Client: A phenylalanine, the only aromatic residue in the site, sits on a strand of my target, a bacterial GIY-YIG domain-containing protein.

The target is: MCSNWSVYLIRTAQGALYCGITTDVERRFQEHQQGGRKAAKALRGRTPLQLVFTHAGISRLQALQLEYRIKQLSKSQKEALVTGSLRAAQLLPGDKCSG

The starting nanobody is: EVQLVESGGGLVQPGGSLRLSCAASGRTSSAIVMAWYRQAPGKGRELVAGIIVGRYIVYADSVKGRFTISRDNAKNTLYLQMNSLRPEDTAVYYCVAKTLVLPSSNGRAYEQYFYWGQGTLVTVSS

Predicted complex (target, then binder):
């Protein structure tokens, strides 16, 4: 019974990577795509957007910790998350829910 | 859902060249990363080169300037041109695809899946 939080990365039209957390990646991504009041300020005017990474099944605390760590990464390290050569668990080998 | 078959490996002398191919089939349009990984004896798998959706290309530092990744969409084939080969390039090379799937019943959490080919051996030896 793991938590329902996810960390995700979005690639902007300009090639930048944006990191966020949510309990519903598809809804949050569509909010960003639409560019309205619910979209993150950093993503407004940056369409088209592409979802390029997720890490699901984590607690809110783990998601916040991962978001912080990912935002500190260099661009090349963020690209390593996208390709899979760096795994999110390596940033925070934290507690997983267990049933 | 994605099947990957590598070919083109073999024995080559230092300084030589090889071109690896990876034939992809199945739901290849859902792949957001197509990449080459390699695994040398006694070591873990490492990224060599990748093509990411949005036409971003990444290379491991150890192969920059020597290897070129490319994709032929008409043939659904990923290539790795390997030039100036060195003994330390000896490894089994794997073609890899990454997909993102949104389970229809959940609607909230994407899952990442990696698909791997069988591997093709490259040996660089005098």
């Amino acid at each position: 019974m793991c938590s329902n939080w996810s960390v995700y990365l979005i690639r902007t039209a300009q090639g930048a990577l944006y990191c966020g957390i949510t309990t519903d990646v598809e809804r949050r991504f569509q909010e960003h795509q639409q560019g309205g009041r619910k979209a993150a300020k950093a993503l407004r005017g940056r369409t088209p957007l592409q979802l390029v990474f997720t890490h699901a099944g984590i607690s809110r605390l783990q998601a916040l910790q991962l978001e912080y760590r990912i935002k500190q990464l260099s661009k090349s390290q963020k690209e390593a998350l996208v390709t899979g050569s760096l795994r999110a668990a390596q940033l925070l080998p934290g507690d997983k829910c267990s049933g | 859902e994605v099947q990957l078959v590598e070919s083109g490996g073999g024995l080559v002398q230092p300084g030589g060249s090889l071109r690896l191919s990876c034939a992809a089939s199945g739901r290849t349009s859902s792949a957001i990363v197509m990449a080459w990984y390699r695994q040398a004896p006694g070591k873990g798998r490492e990224l060599v080169a990748g093509i990411i959706v949005g036409r971003y290309i990444v290379y491991a530092d150890s192969v920059k300037g020597r290897f070129t990744i490319s994709r032929d969409n008409a043939k659904n084939t990923l290539y790795l041109q390997m030039n100036s080969l060195r003994p330390e390039d000896t490894a089994v090379y794997y073609c890899v695809a990454k997909t993102l799937v949104l389970p229809s019943s959940n609607g909230r959490a994407y899952e990442q899946y990696f698909y791997w080919g069988q591997g093709t051996l490259v040996t660089v030896s005098s």

Consultant: Every structure and outcome we discuss is computed rather than measured. Numbering runs sequentially along each chain, not by antibody convention. Each variant is built on the current lead and compared with it.

Client: Binder Gln112, in CDR3, rests against that phenylalanine, Phe53, and hydrogen-bonds to the target's Thr54 backbone. What does Gln112Pro do?

Consultant: Predicted binding is greatly reduced, and no reliable pose emerges. Proline cannot supply that hydrogen bond and may also distort the loop.

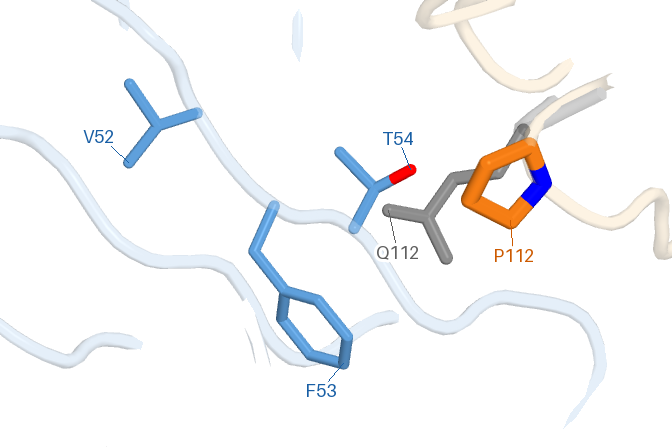
Gln112Pro beside target Val52, Phe53 and Thr54, with the old side chain gray, the new one orange and target residues blue. Dashes in these pictures mark polar contacts in a single prediction; some don't hold up in repeat predictions, and the text doesn't count them.

Client: Consider Val33Asp, Gly107Lys and Arg108Asn. In CDR1, Val33 touches target Val82 and Thr83. In CDR3, Gly107 has no stable contact, while Arg108 meets target Asp24 and pairs backbones with Val25.

Consultant: This variant comes out far behind in the prediction and cannot be placed confidently. Burying a charge against target Val82 is a plausible cause, though the substitutions are not separated.

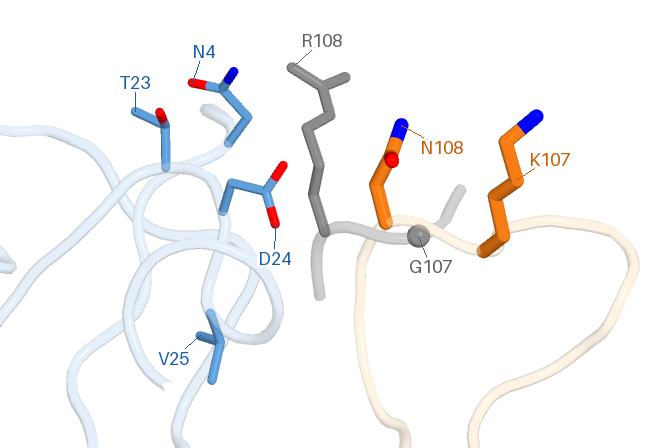
Arg108Asn and Gly107Lys, overlaid on the earlier pose, near target Thr23, Asp24 and Val25.

Client: And Val58Asn? That CDR2 valine only grazes target Glu79 and Thr83.

Consultant: It is inferior by the score, with an uncertain pose. Such faint contacts do not explain the loss.

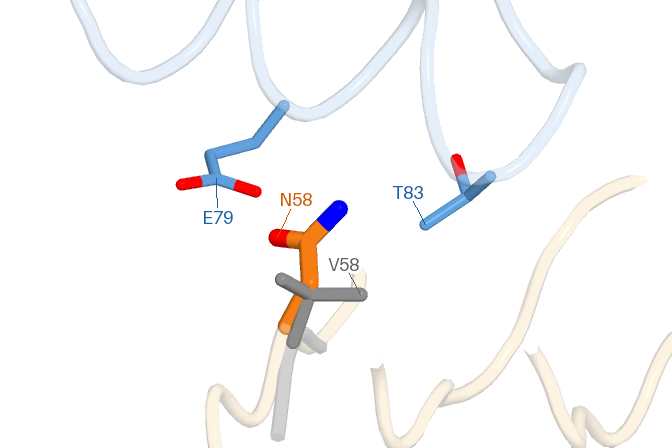
Val58Asn near target Glu79 and Thr83.

Client: Lys98 in CDR3 hydrogen-bonds to the target backbone at Val52 and Val82. How does Lys98Phe fare?

Consultant: The calculation strongly disfavors it and finds no dependable pose. Lysine probably ties the target's strand and helix together through their carbonyl oxygens, which a phenyl ring cannot do.

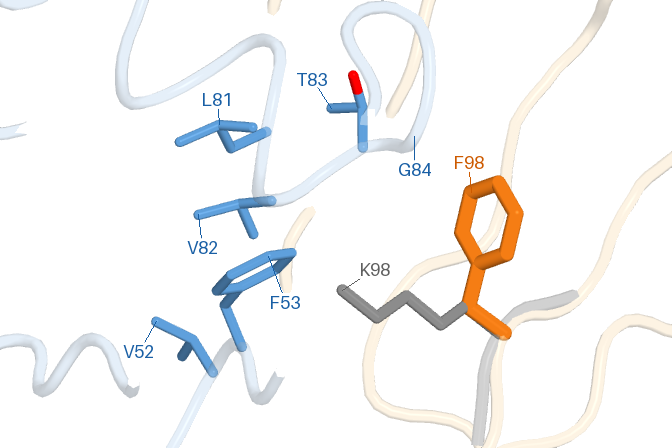
Lys98Phe, overlaid on the earlier pose, near target Val52, Phe53 and Val82.

Client: What about Val53Thr, Leu102Arg and Arg108Lys? Val53 in CDR2 touches target Gln50, Leu102 in CDR3 touches target Glu26, and Arg108 meets target Asp24 and Val25.

Consultant: Predicted binding is improved, making this the current lead. Thr53 still touches Gln50, Arg102 forms a salt bridge with Glu26, and Lys108 has no persistent contact here. Polar side chains may suit these polar partners better, but no single substitution can take the credit.

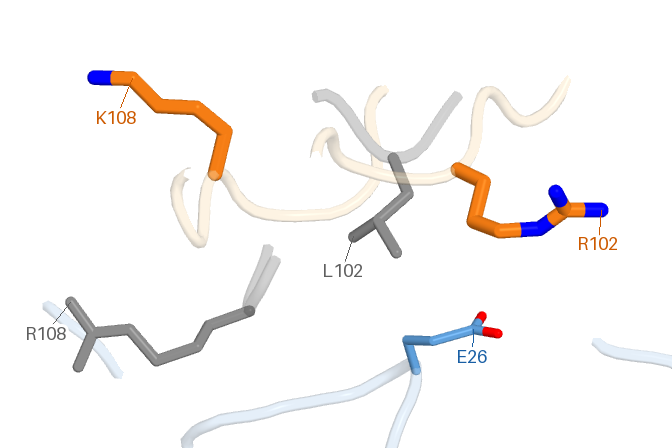
Arg108Lys and Leu102Arg with target Glu26, the old binder overlaid on the new pose.

Client: Take Ile32His, Ile52Gln and Arg102His. Ile32 in CDR1 lies against target Val52, Ile52 in CDR2 against target Val82 and Thr83, and Arg102 has that salt bridge.

Consultant: The combination is far inferior by the score. His32, Gln52 and His102 hydrogen-bond to the target's Val52 backbone, Arg11 and Glu26 respectively. However, Ile52's packing disappears, and binder Phe114 loses target Thr83. The new bonds may not repay the lost nonpolar contact.

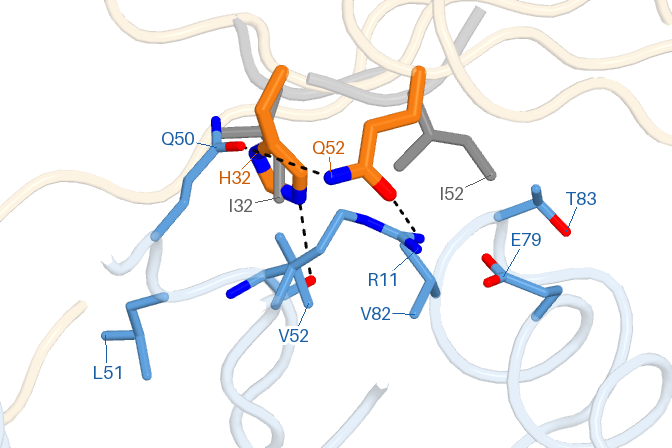
Ile52Gln and Ile32His among target Arg11, Val52, Val82 and Thr83.

Client: What happens with Gly107Pro, where the glycine has no lasting target contact?

Consultant: It comes out ahead in the prediction and joins the current lead. Proline only brushes target Glu26, and binder Arg102 loses its salt bridge, so contacts do not explain the gain. Proline might stiffen CDR3 in a useful shape.

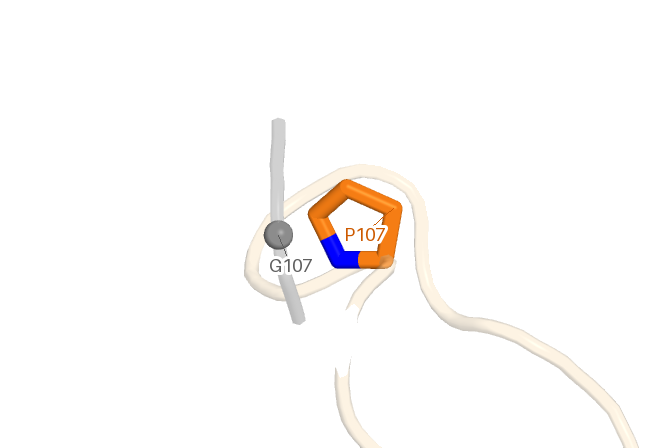
Gly107Pro, with no target residue close enough to draw.

Client: Suppose we combine Arg55Gln, Lys98Arg and Phe114Leu. Arg55 in CDR2 bonds to the target's Ala13 backbone, Lys98 bridges target Val52 and Val82, and Phe114 in CDR3 covers target Thr83 and Gly84.

Consultant: Predicted binding is sharply reduced, leaving no trustworthy pose. Arginine keeps the charge but may not fit lysine's place, although either other substitution could contribute.

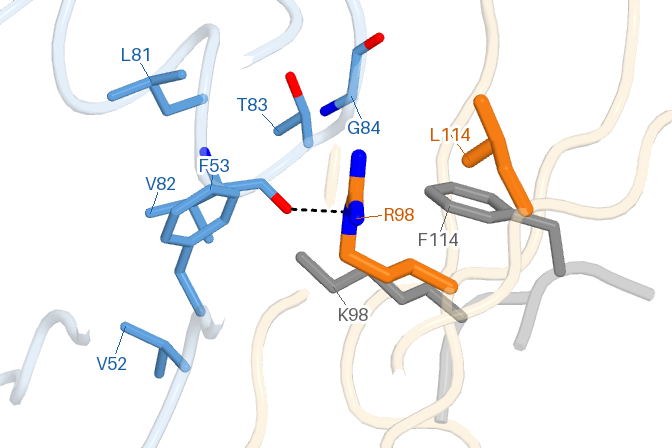
Lys98Arg and Phe114Leu near target Val52, Val82, Thr83 and Gly84.

Client: Ile32Val shortens the side chain resting on target Val52. Does that matter?

Consultant: Predicted binding is essentially unchanged, and the current lead keeps Ile32. Valine just skims target Leu51 and Val52, while binder Tyr56 gains a hydrogen bond to target Lys75. A little less bulk seems tolerable.

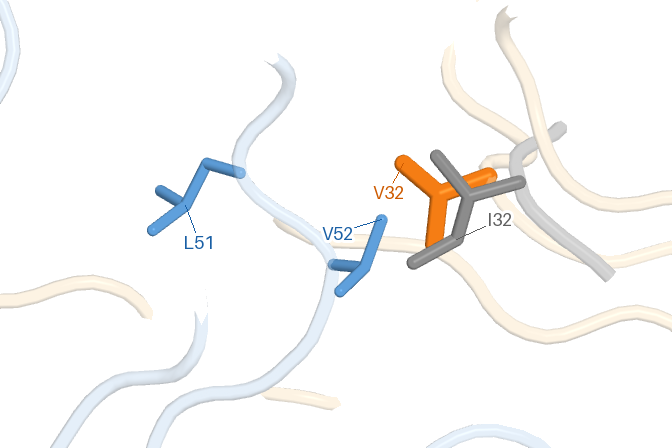
Ile32Val beside target Leu51 and Val52.

Client: Tyr56 in CDR2 lies against target Arg11 and Gly15, bonding to the latter's backbone. What about Tyr56Asp?

Consultant: It is disfavored by the calculation. Aspartate holds no consistent contact despite the nearby arginine, probably because it lacks tyrosine's reach and broad surface.

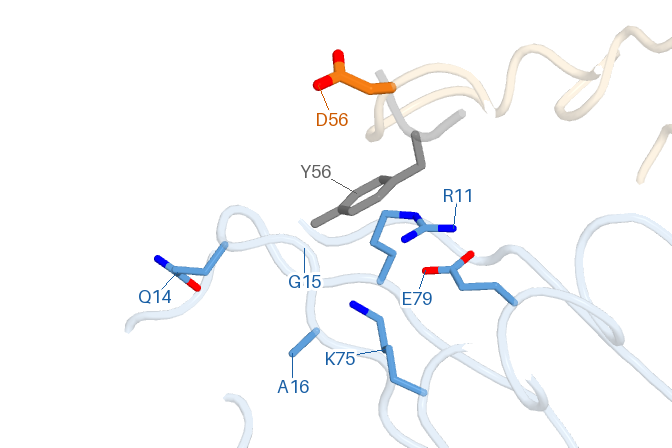
Tyr56Asp near target Arg11 and Gly15.

Client: And Tyr113Ile? This CDR3 tyrosine has no regular contact with the target.

Consultant: That variant is superior by the score and becomes the current lead. Isoleucine has no regular contact either, so any explanation, such as an effect on loop shape, is speculative.

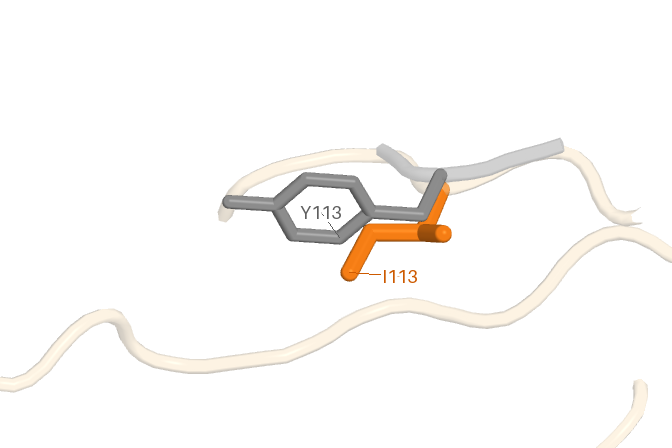
Tyr113Ile, with no target residue near enough to show.

Client: Now consider Arg55Ala, Gln112His and Phe114Leu. On the target, Arg55 now only grazes Ala13, Gln112 engages Phe53 and Thr54, and Phe114 covers Thr83 and Gly84.

Consultant: Together they come out behind in the prediction. His112 preserves glutamine's contacts, but Ala55 and Leu114 make none consistently. Binder Leu100 gains target Thr54, while binder Tyr37 and Lys98 lose their bonds to the Ser85 and Val52 backbones respectively. Removing the Phe114 ring may loosen this region, though that is not isolated.

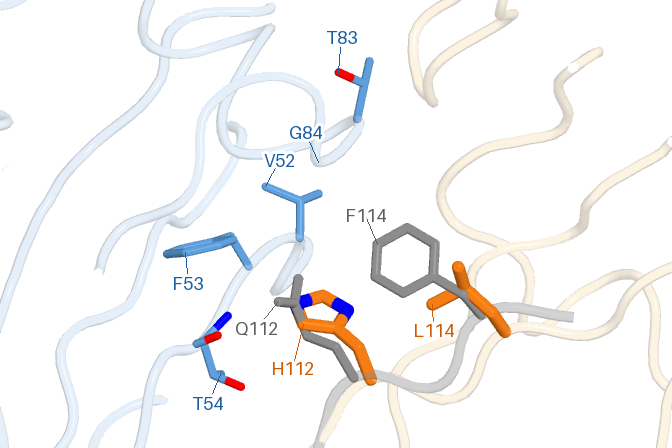
Gln112His and Phe114Leu near target Phe53, Thr54, Thr83 and Gly84.

Client: Tyr110 in CDR3 nestles among target Val25, Glu26, Leu51 and Thr54. Its side chain hydrogen-bonds to Glu26, and its backbone to Thr54. How does Tyr110Leu do?

Consultant: Predicted binding is reduced. Leucine keeps the backbone bond and touches Val25 and Glu26, but loses the other contacts. Binder Arg102 regains its salt bridge and Leu100 trades target Val52 for Thr54, while binder Val33 and Leu47 lose some packing. Tyrosine's ring and hydroxyl likely suit this partly polar patch better.

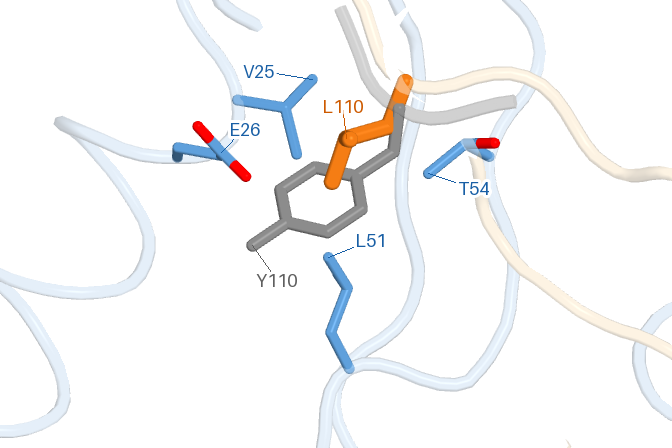
Tyr110Leu among target Val25, Glu26, Leu51 and Thr54.

Client: What of Tyr56Phe, Leu100Tyr and Arg102Lys? On the target, Tyr56 engages Arg11 and Gly15, CDR3's Leu100 touches Leu51 and Val52, and Arg102 leans on Glu26.

Consultant: The calculation heavily disfavors them. Phe56 keeps its packing but loses the Gly15 bond. Tyr100 adds bonds to the target's Val52 and Phe53 backbone, and Lys102 forms a salt bridge with Glu26. Meanwhile, binder Tyr110 loses its Glu26 bond and Thr54 packing. The larger Tyr100 may crowd it, but the blame could be shared.

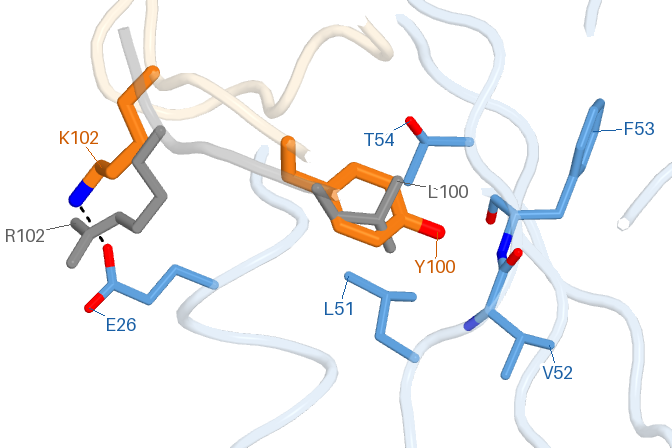
Leu100Tyr and Arg102Lys near target Glu26, Leu51, Val52 and Phe53.

Client: Arg55Gly removes the side chain that brushes target Ala13. What follows?

Consultant: It comes out about level in the prediction, so Arg55 stays. Glycine makes no stable contact, suggesting that the light touch contributes little.

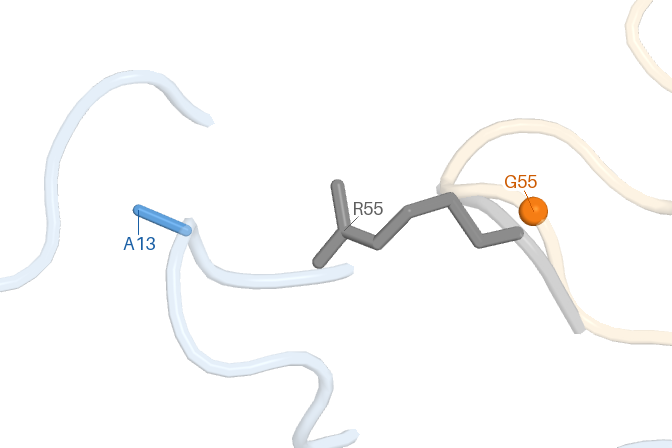
Arg55Gly near target Ala13.

Client: And Ile32Ser, Thr53Asn and Arg55Val? Ile32 touches target Val52, Thr53 now hydrogen-bonds to target Gln50 as well as touching it, and Arg55 skims target Ala13.

Consultant: This variant is inferior by the score. Asn53 keeps the Gln50 contacts and reaches target Arg11, but Ser32 scarcely meets Val52 and Val55 has no steady partner. Since position 55 tolerates glycine, lost nonpolar packing at 32 is a reasonable but unproven suspect.

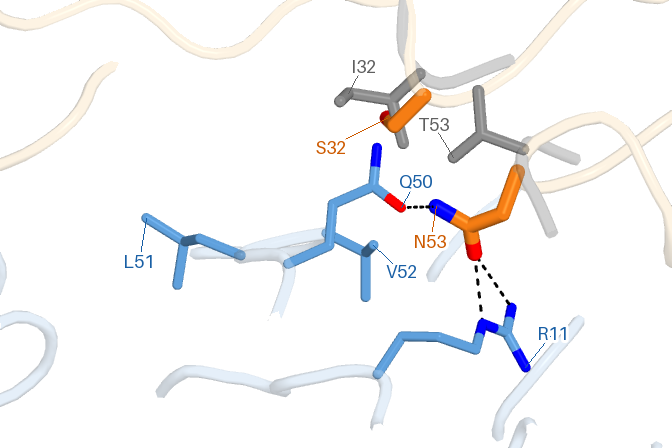
Thr53Asn and Ile32Ser near target Arg11, Gln50 and Val52.

Client: Which design is best overall?

Consultant: The one carrying Val53Thr, Leu102Arg, Gly107Pro, Arg108Lys and Tyr113Ile. Its predicted binding is greatly improved over the start, with a confidently modelled interface in which Lys108 makes arginine's original contacts with target Asp24 and Val25.

Its sequence is: EVQLVESGGGLVQPGGSLRLSCAASGRTSSAIVMAWYRQAPGKGRELVAGIITGRYIVYADSVKGRFTISRDNAKNTLYLQMNSLRPEDTAVYYCVAKTLVRPSSNPKAYEQIFYWGQGTLVTVSS

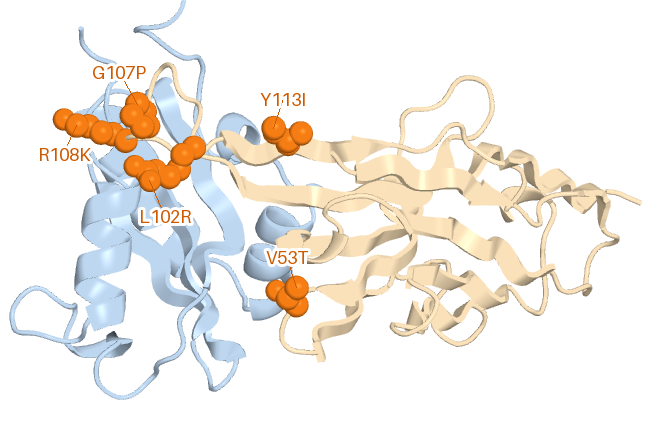
The whole final complex, with the target pale blue, the binder pale orange and side chains that differ from the start as orange spheres.

Client: So what does this target want from a binder?

Consultant: The predictions favor hydrogen bonds to its exposed backbone, surrounded by nonpolar packing. Single substitutions support keeping binder Lys98 between strand and helix, Gln112 beside target Phe53, and tyrosines at 56 and 110 that both pack and hydrogen-bond. Val58 is also preferred to asparagine.

Less directly, they favor nonpolar binder residues at 32 and 100 against target Val52, and at 33, 52 and 114 along target Val82 to Gly84. Binder Thr53, Arg102 and Lys108 are favored as a set, Pro107 and Ile113 help with little or no contact, and position 55 appears permissive.

They argue against proline at 112, phenylalanine at 98, shrinking either of those tyrosines, and trading nonpolar packing for extra polar bonds.